User: The target is thiamine biosynthesis protein ThiS from Poribacteria bacterium.

Target sequence: MLDSLNHKVILVKKKNITISINGKKQEISGNIDLLQLIGSLGFDPTKPGVAVAVNCEVVPQKMWSETRINPDSEIEIIHAVQGG

Starting minibinder: SDELRDLIEEMADALGDGNIRDQVEALKDALDFLERHPDDIDDEIADAADEARDVIKEIEEQGATEETVRRLRRFIFRILAFFKRLLAEREAAQ

Co-folded model of the target and the binder:
Amino acid sequence: MLDSLNHKVILVKKKNITISINGKKQEISGNIDLLQLIGSLGFDPTKPGVAVAVNCEVVPQKMWSETRINPDSEIEIIHAVQGG
Amino acid sequence: SDELRDLIEEMADALGDGNIRDQVEALKDALDFLERHPDDIDDEIADAADEARDVIKEIEEQGATEETVRRLRRFIFRILAFFKRLLAEREAAQ
């Protein structure tokens, strides 16, 4: 566990990465997972009705927290229409 | 519009929960809609629908594999995206 601090310093040094979300390029922290990204975009990850694909591969909701986001990833997010 | 909205919700829910049976049923419902509304689809979606029927048949006859599940989900996502666009166009025209 002595290297835990060094690993944290290395992770903090990672800069932002560029990804595409629904065809629009954005910069995000290189240290977040898909669940954190979806939440930061304002979607409630505990509710159904959001479908997400990363590089043309659909990711089920239960796998979002285990899905890392690489530079230049293409992310597509579809939110089912709620009334009104 | 109500049917299209219901199909969109069904497909998105099925992709989110990861249940293959729900995904096959959602895709079947979406494909039935496309058959009843041929004037609303382009060649790209028609081709995707044909391929989607093939993957459903493959799963029902031989069982699901990791590869056929990936293809199933990808077709649902493509058709879902198309339905979202179609719904938005219909609502903008009202």
């Amino acid at each position: 566990m002595l290297d835990s601090l060094n690993h944290k310093v290395i992770l903090v040094k990672k800069k932002n990465i560029t990804i595409s979300i629904n065809g629009k390029k954005q910069e995000i922290s290189g240290n977040i997972d898909l669940l954190q990204l979806i939440g930061s975009l304002g979607f409630d990850p505990t509710k159904p009705g959001v479908a997400v694909a990363v590089n043309c591969e659909v990711v089920p909701q239960k796998m979002w927290s285990e899905t890392r986001i690489n530079p230049d990833s293409e992310i597509e997010i579809i939110h089912a229409v709620q009334g009104g | 519009s109500d049917e299209l909205r219901d199909l969109i919700e069904e497909m998105a829910d099925a992709l989110g929960d990861g249940n293959i049976r729900d995904q096959v049923e959602a895709l079947k419902d979406a494909l039935d809609f496309l058959e009843r509304h041929p004037d609303d689809i382009d060649d790209e979606i028609a081709d995707a629908a044909d391929e989607a029927r093939d993957v459903i048949k493959e799963i029902e006859e031989q069982g699901a594999t990791e590869e056929t599940v990936r293809r199933l989900r990808r077709f649902i996502f493509r058709i879902l995206a198309f339905f979202k666009r179609l719904l938005a166009e219909r609502e903008a025209a009202q």

Model: Every structure and outcome here is a model's prediction, untested by experiment.

User: Does E9D, in the binder's first helix, reduce predicted affinity for the target?

Model: Yes, it reduces it sharply. Binder Glu9 only grazes target Ala80, yet with aspartate, which has the same charge and one carbon less, the binder cannot be placed reliably. So faint a contact does not explain the loss. The starting design remains the parent, the best design so far.

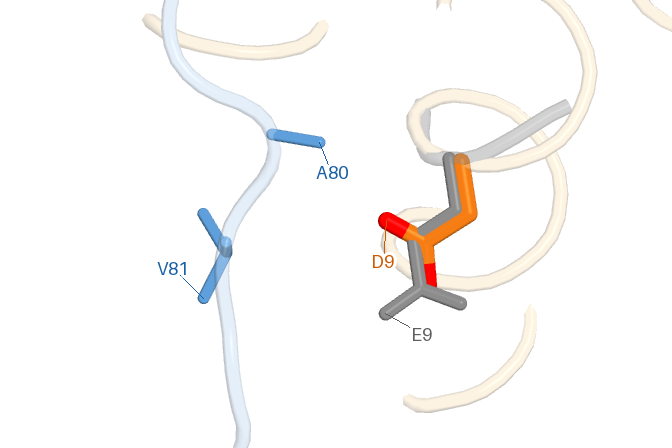
E9D overlaid on the parent's pose near target Ala80 and Val81, with the old side chain gray, the new one orange and target residues blue. Here and below, any dashes link polar atoms that lie close in one sampled model; the text counts only contacts that most of the models share.

User: Classify A12T, in the same helix, as affinity-enhancing, affinity-reducing or neutral.

Model: Strongly affinity-reducing in the prediction, so it is dropped. Binder Ala12 rests against target Gly49, while the threonine candidate finds no dependable binding position. Glycine has no side chain, so the helix probably lies too close to the target backbone here to admit a larger residue.

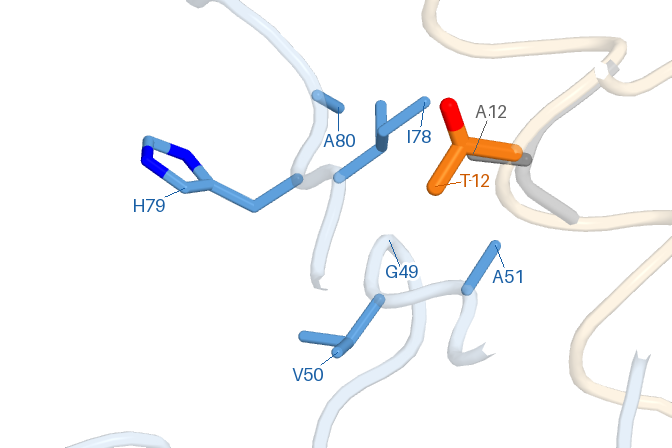
A12T beside target Gly49, Val50, Ala51 and Ile78 to Ala80.

User: Where does D13T, one residue along, stand relative to the parent?

Model: Ahead in predicted binding, and it becomes the parent. Binder Asp13 hydrogen-bonds to the backbone of target Gly49, whereas Thr13 leans on Pro48 in the same target loop. Threonine is uncharged and carries a methyl group, which plausibly suits the nonpolar proline ring better than a carboxylate does.

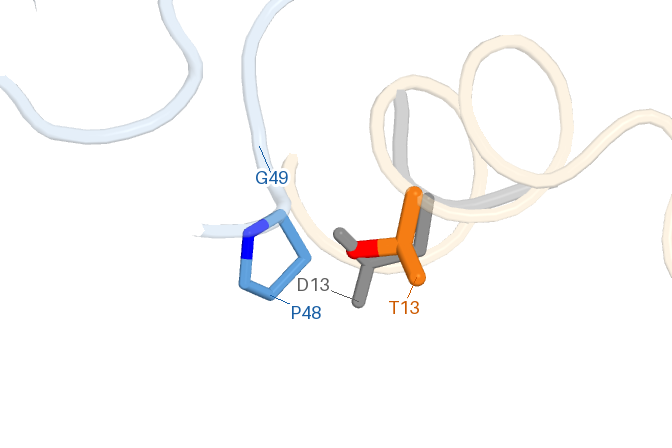
D13T next to target Pro48 and Gly49.

User: Relative to this parent, is T13A a tighter or a looser binder?

Model: Much looser, as modelled, so Thr13 stays. Alanine hardly reaches target Pro48, against which threonine sits snugly. Although alanine generally favors helices, this position seems to need enough side chain to meet the target loop.

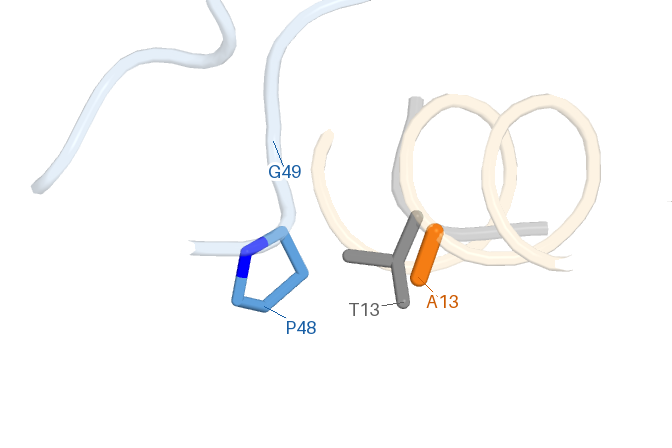
T13A next to target Pro48 and Gly49.

User: Does K84S, in the fourth helix, reduce affinity?

Model: Yes, predicted affinity falls, and Lys84 is kept. This binder lysine lies against target Ile78 and hydrogen-bonds to the backbone of target His79. Serine loses the bond and only brushes Ile78. It likely lacks the reach that lets lysine offer both a hydrocarbon stem and a polar tip.

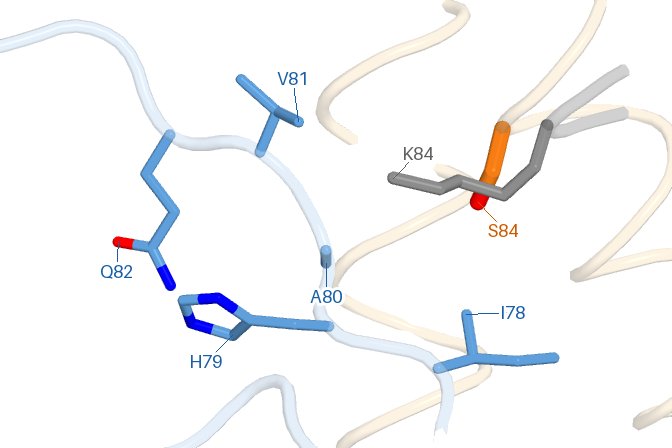
K84S alongside target Ile78 to Gln82.

User: How would you classify R70W, also in the fourth helix?

Model: As heavily affinity-reducing by prediction, so it is discarded. Binder Arg70 touches target Glu57 and forms a salt bridge with it, while no convincing complex emerges with tryptophan. Replacing a flexible, positive side chain with a broad neutral ring probably suits this acidic neighbor poorly.

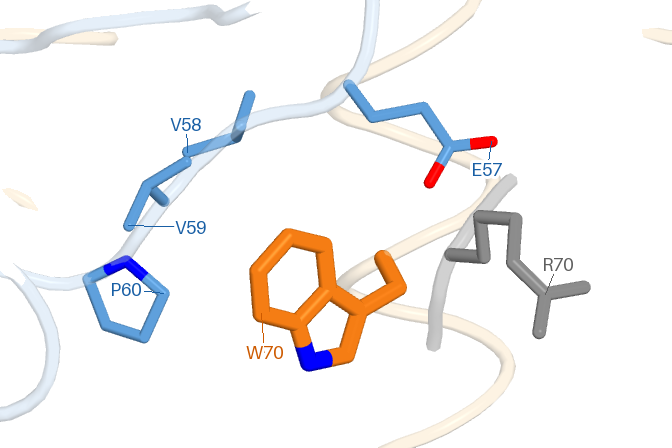
R70W near target Glu57, Val58, Val59 and Pro60.

User: Where does F77I stand against the parent?

Model: Far behind in computed binding, so Phe77 stays. From the binder's fourth helix, its ring covers target Ala51, Val52, Ala53, Val58, Glu76 and Ile78, a mostly nonpolar patch formed largely by strands. With isoleucine, the binder's placement becomes uncertain. Being hydrophobic is apparently not enough without the ring's broad, flat shape.

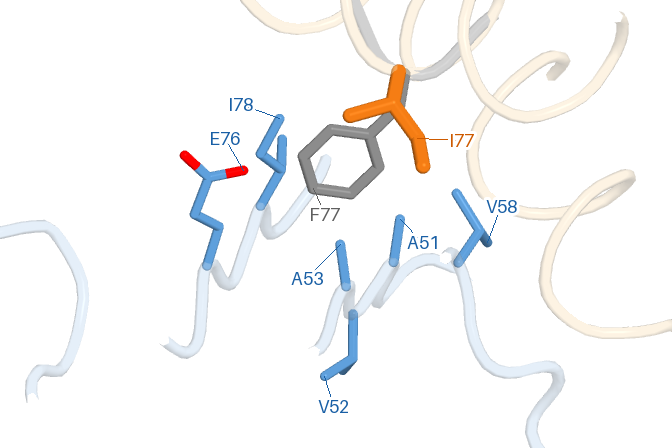
F77I overlaid on the parent's pose among target Ala51 to Ala53, Val58, Glu76 and Ile78.

User: Is L15Y, back in the first helix, tighter or looser than the parent?

Model: It is predicted to be far looser and is set aside. Binder Leu15 nestles against target Ala51 and Val58, on the patch it shares with binder Phe77. The tyrosine candidate has no reliable docked arrangement. Either the larger ring or its polar hydroxyl could be responsible.

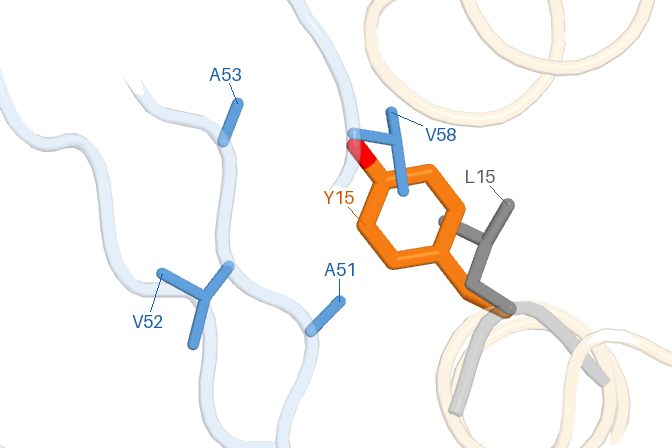
L15Y overlaid on the parent's pose by target Ala51 to Ala53 and Val58.

User: Does L15F reduce affinity?

Model: Yes, modelled affinity drops steeply, and Leu15 remains. Leucine's fit against target Ala51 and Val58 again gives way to an uncertain complex. Phenylalanine has no hydroxyl, so the bulk and rigidity of an aromatic ring are the likelier problem in both candidates.

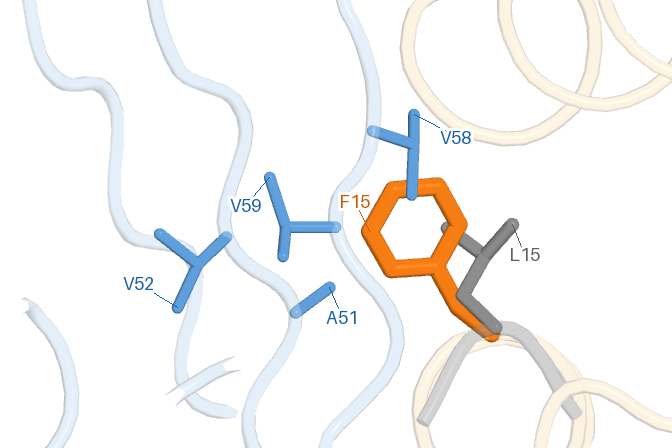
L15F overlaid on the parent's pose by target Ala51, Val52, Val58 and Val59.

User: Classify F77R as enhancing, reducing or neutral.

Model: Greatly reducing for predicted affinity, leaving the parent unchanged. Where binder Phe77 spans the target's strands, arginine yields no trustworthy placement. Burying a charge on that mostly nonpolar surface is probably costly, and arginine, like isoleucine, lacks the aromatic ring.

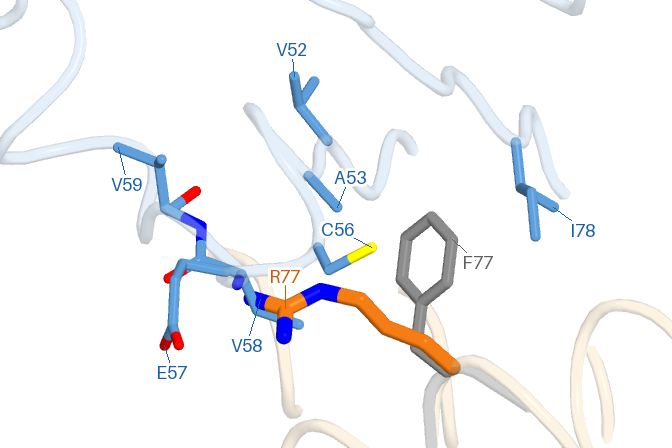
F77R overlaid on the parent's pose near target Val52, Ala53, Cys56 to Val59 and Ile78.

User: Where does Q62G, in the third helix, stand relative to the parent?

Model: About level in predicted binding, and it is not carried forward. Neither glutamine nor glycine at binder position 62 keeps up any contact with the target, which probably explains why removing the side chain matters little.

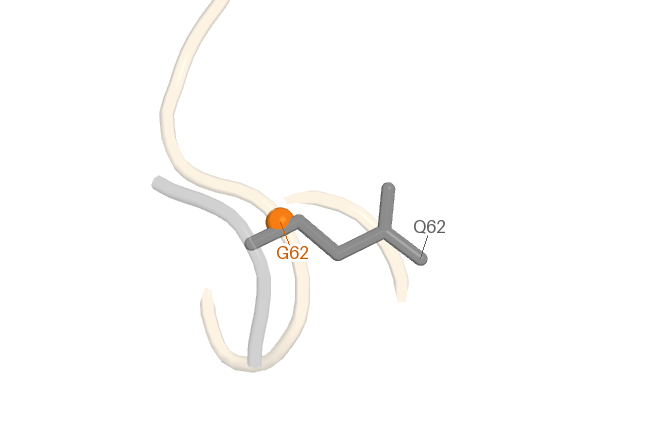
Q62G, with no target residue close enough to be drawn.

User: Is G16Q, in the first helix, a tighter or a looser binder?

Model: Much tighter by prediction, so it joins D13T in the new parent. Binder Gly16 offers only a backbone-to-backbone hydrogen bond with target Gln61. Glutamine keeps that, adds another hydrogen bond to Gln61, and bonds to the backbone of target Lys47, Gly49 and Val50. It also fits against target Pro48, Val50, Gln61 and Trp64. Nearby, binder Thr13 gains a hydrogen bond to the backbone of target Gly49.

Glutamine's amide can both donate and accept hydrogen bonds. It appears to fill space that glycine leaves empty while pairing with the target loop's available backbone groups.

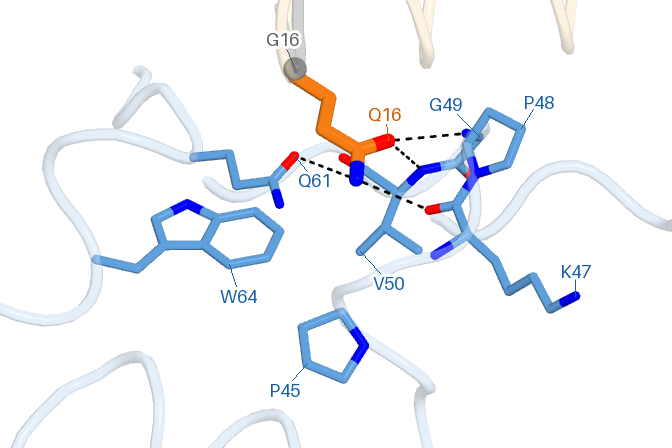
G16Q among target Pro45, Lys47 to Val50, Gln61 and Trp64.

User: Does L80F, in the fourth helix, reduce affinity relative to that parent?

Model: Yes, the expected loss is large, so Leu80 is retained. This binder leucine presses against target Ile78, whereas phenylalanine leaves the complex poorly defined. Both are nonpolar, which suggests that the ring is too large or awkwardly shaped for the space.

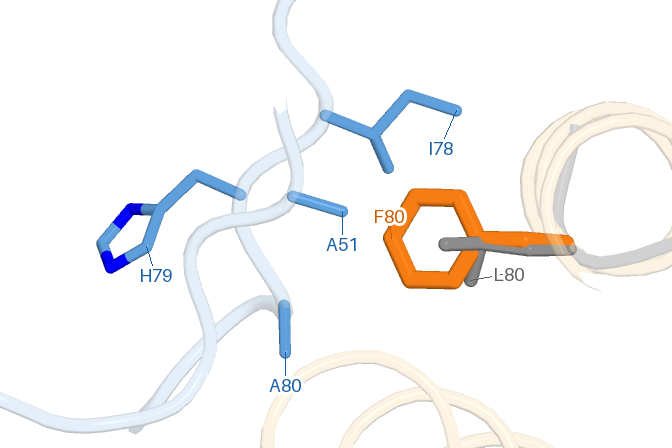
L80F overlaid on the parent's pose near target Ala51 and Ile78 to Ala80.

User: How would you classify D39E, in a binder loop?

Model: Essentially neutral for computed affinity, so the parent stands. Neither Asp39 nor Glu39 engages the target in a lasting way. The edit keeps the charge, and the extra length seems to reach nothing useful.

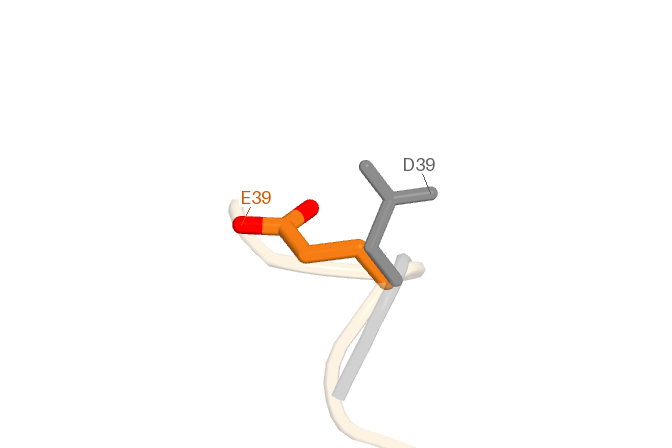
D39E, with no target residue near enough to show.

User: Where does I41V, another loop edit, stand?

Model: Roughly even with the parent in modelled binding, and it is not adopted. Binder position 41 has no steady partner on the target before or after, so trimming one carbon presumably leaves the interface undisturbed.

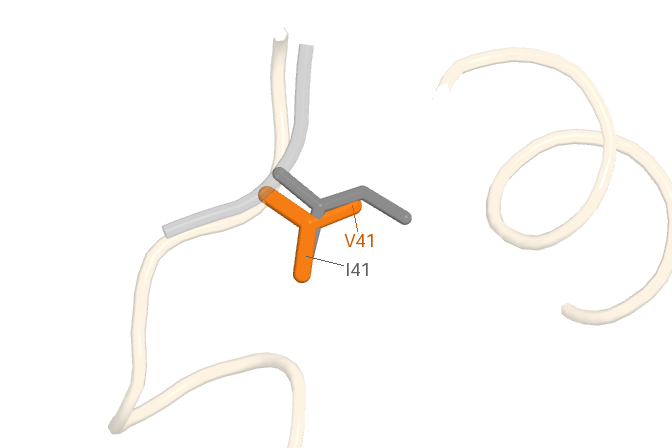
I41V, with no target residue within drawing range.

User: Is E9A tighter or looser than the parent?

Model: Neither, as predicted affinity is about the same, and Glu9 stays. In this parent, binder Glu9 rests on target Ala80, which alanine only skims. Elsewhere, binder Arg74 loses its hydrogen bond to the backbone of target Cys56. Neither that bond nor the charge at position 9 appears essential here.

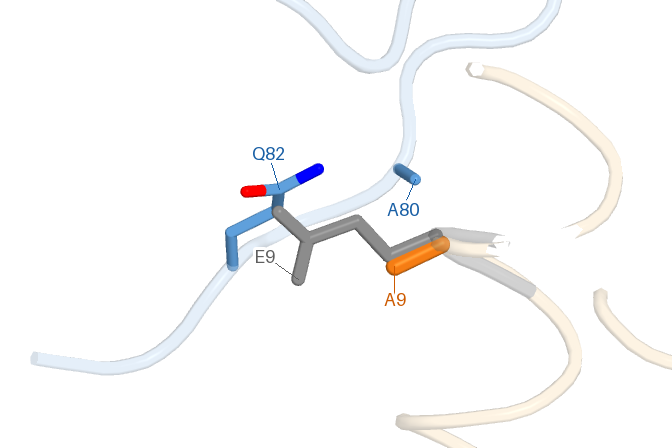
E9A near target Ala80 and Gln82.

User: Does E9V reduce affinity?

Model: No, it leaves predicted affinity about as it is, and the parent is kept. Valine sits against target Ala80 as glutamate does, so a nonpolar contact seems sufficient. The damaging E9D edit comes before Thr13 and Gln16 are in place, so the contrast could reflect either aspartate itself or a less forgiving parent.

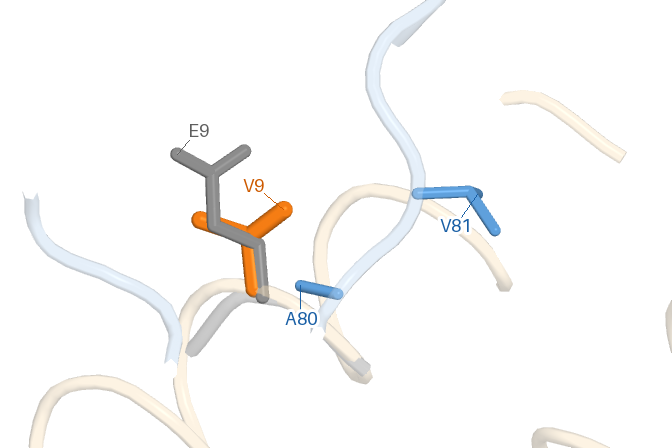
E9V near target Ala80 and Val81.

User: Classify A12K as enhancing, reducing or neutral.

Model: Severely reducing for predicted affinity, so Ala12 remains. Alanine's close fit against target Gly49 is replaced by a complex with no reliable arrangement. Lysine and threonine differ in charge and shape but are both larger and more polar than alanine, consistent with a cramped site.

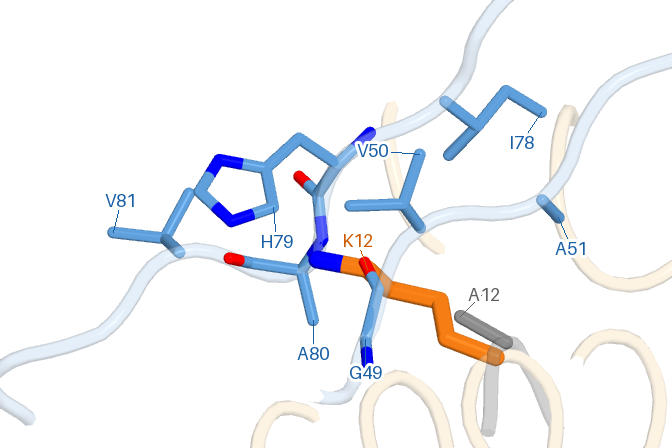
A12K overlaid on the parent's pose beside target Gly49 to Ala51 and Ile78 to Val81.

User: Which design is best overall?

Model: The one carrying D13T and G16Q, which is predicted to bind far better than the starting design, with a confidently modelled interface.

Its sequence: SDELRDLIEEMATALQDGNIRDQVEALKDALDFLERHPDDIDDEIADAADEARDVIKEIEEQGATEETVRRLRRFIFRILAFFKRLLAEREAAQ

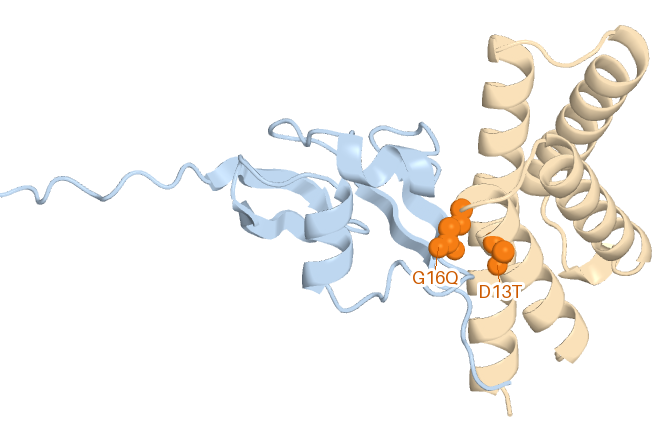
The whole final complex, with the target pale blue, the binder pale orange and the side chains changed by D13T and G16Q as orange spheres.

User: What does this target want from a binder?

Model: The predictions favor two helices that cover its nonpolar patch and engage the adjoining loop. On the patch, they favor an aromatic binder Phe77, flanked by Leu15 against target Ala51 and Val58 and by Leu80 against target Ile78. At the loop, they favor a small Ala12 against target Gly49, Thr13 reaching target Pro48, and Gln16, the source of the largest gain, hydrogen-bonding to the target's loop backbone and Gln61.

Long, positive side chains line the edges. Binder Lys84 meets target Ile78 and His79, and binder Arg70 touches target Glu57, whose salt bridge in the final design is with binder Arg74. Binder Ile8 and Arg73 also make contact, but like Arg74 they are never edited, so their importance is unknown.

The predictions disfavor enlarging binder Ala12, putting aromatic rings at 15 or 80, swapping Phe77 for isoleucine or arginine, placing tryptophan at 70, and shortening Thr13 or Lys84. Position 9 accepts alanine or valine in the final design, though aspartate fares badly in the starting one. The edits away from the interface, at 39, 41 and 62, bring no predicted gain.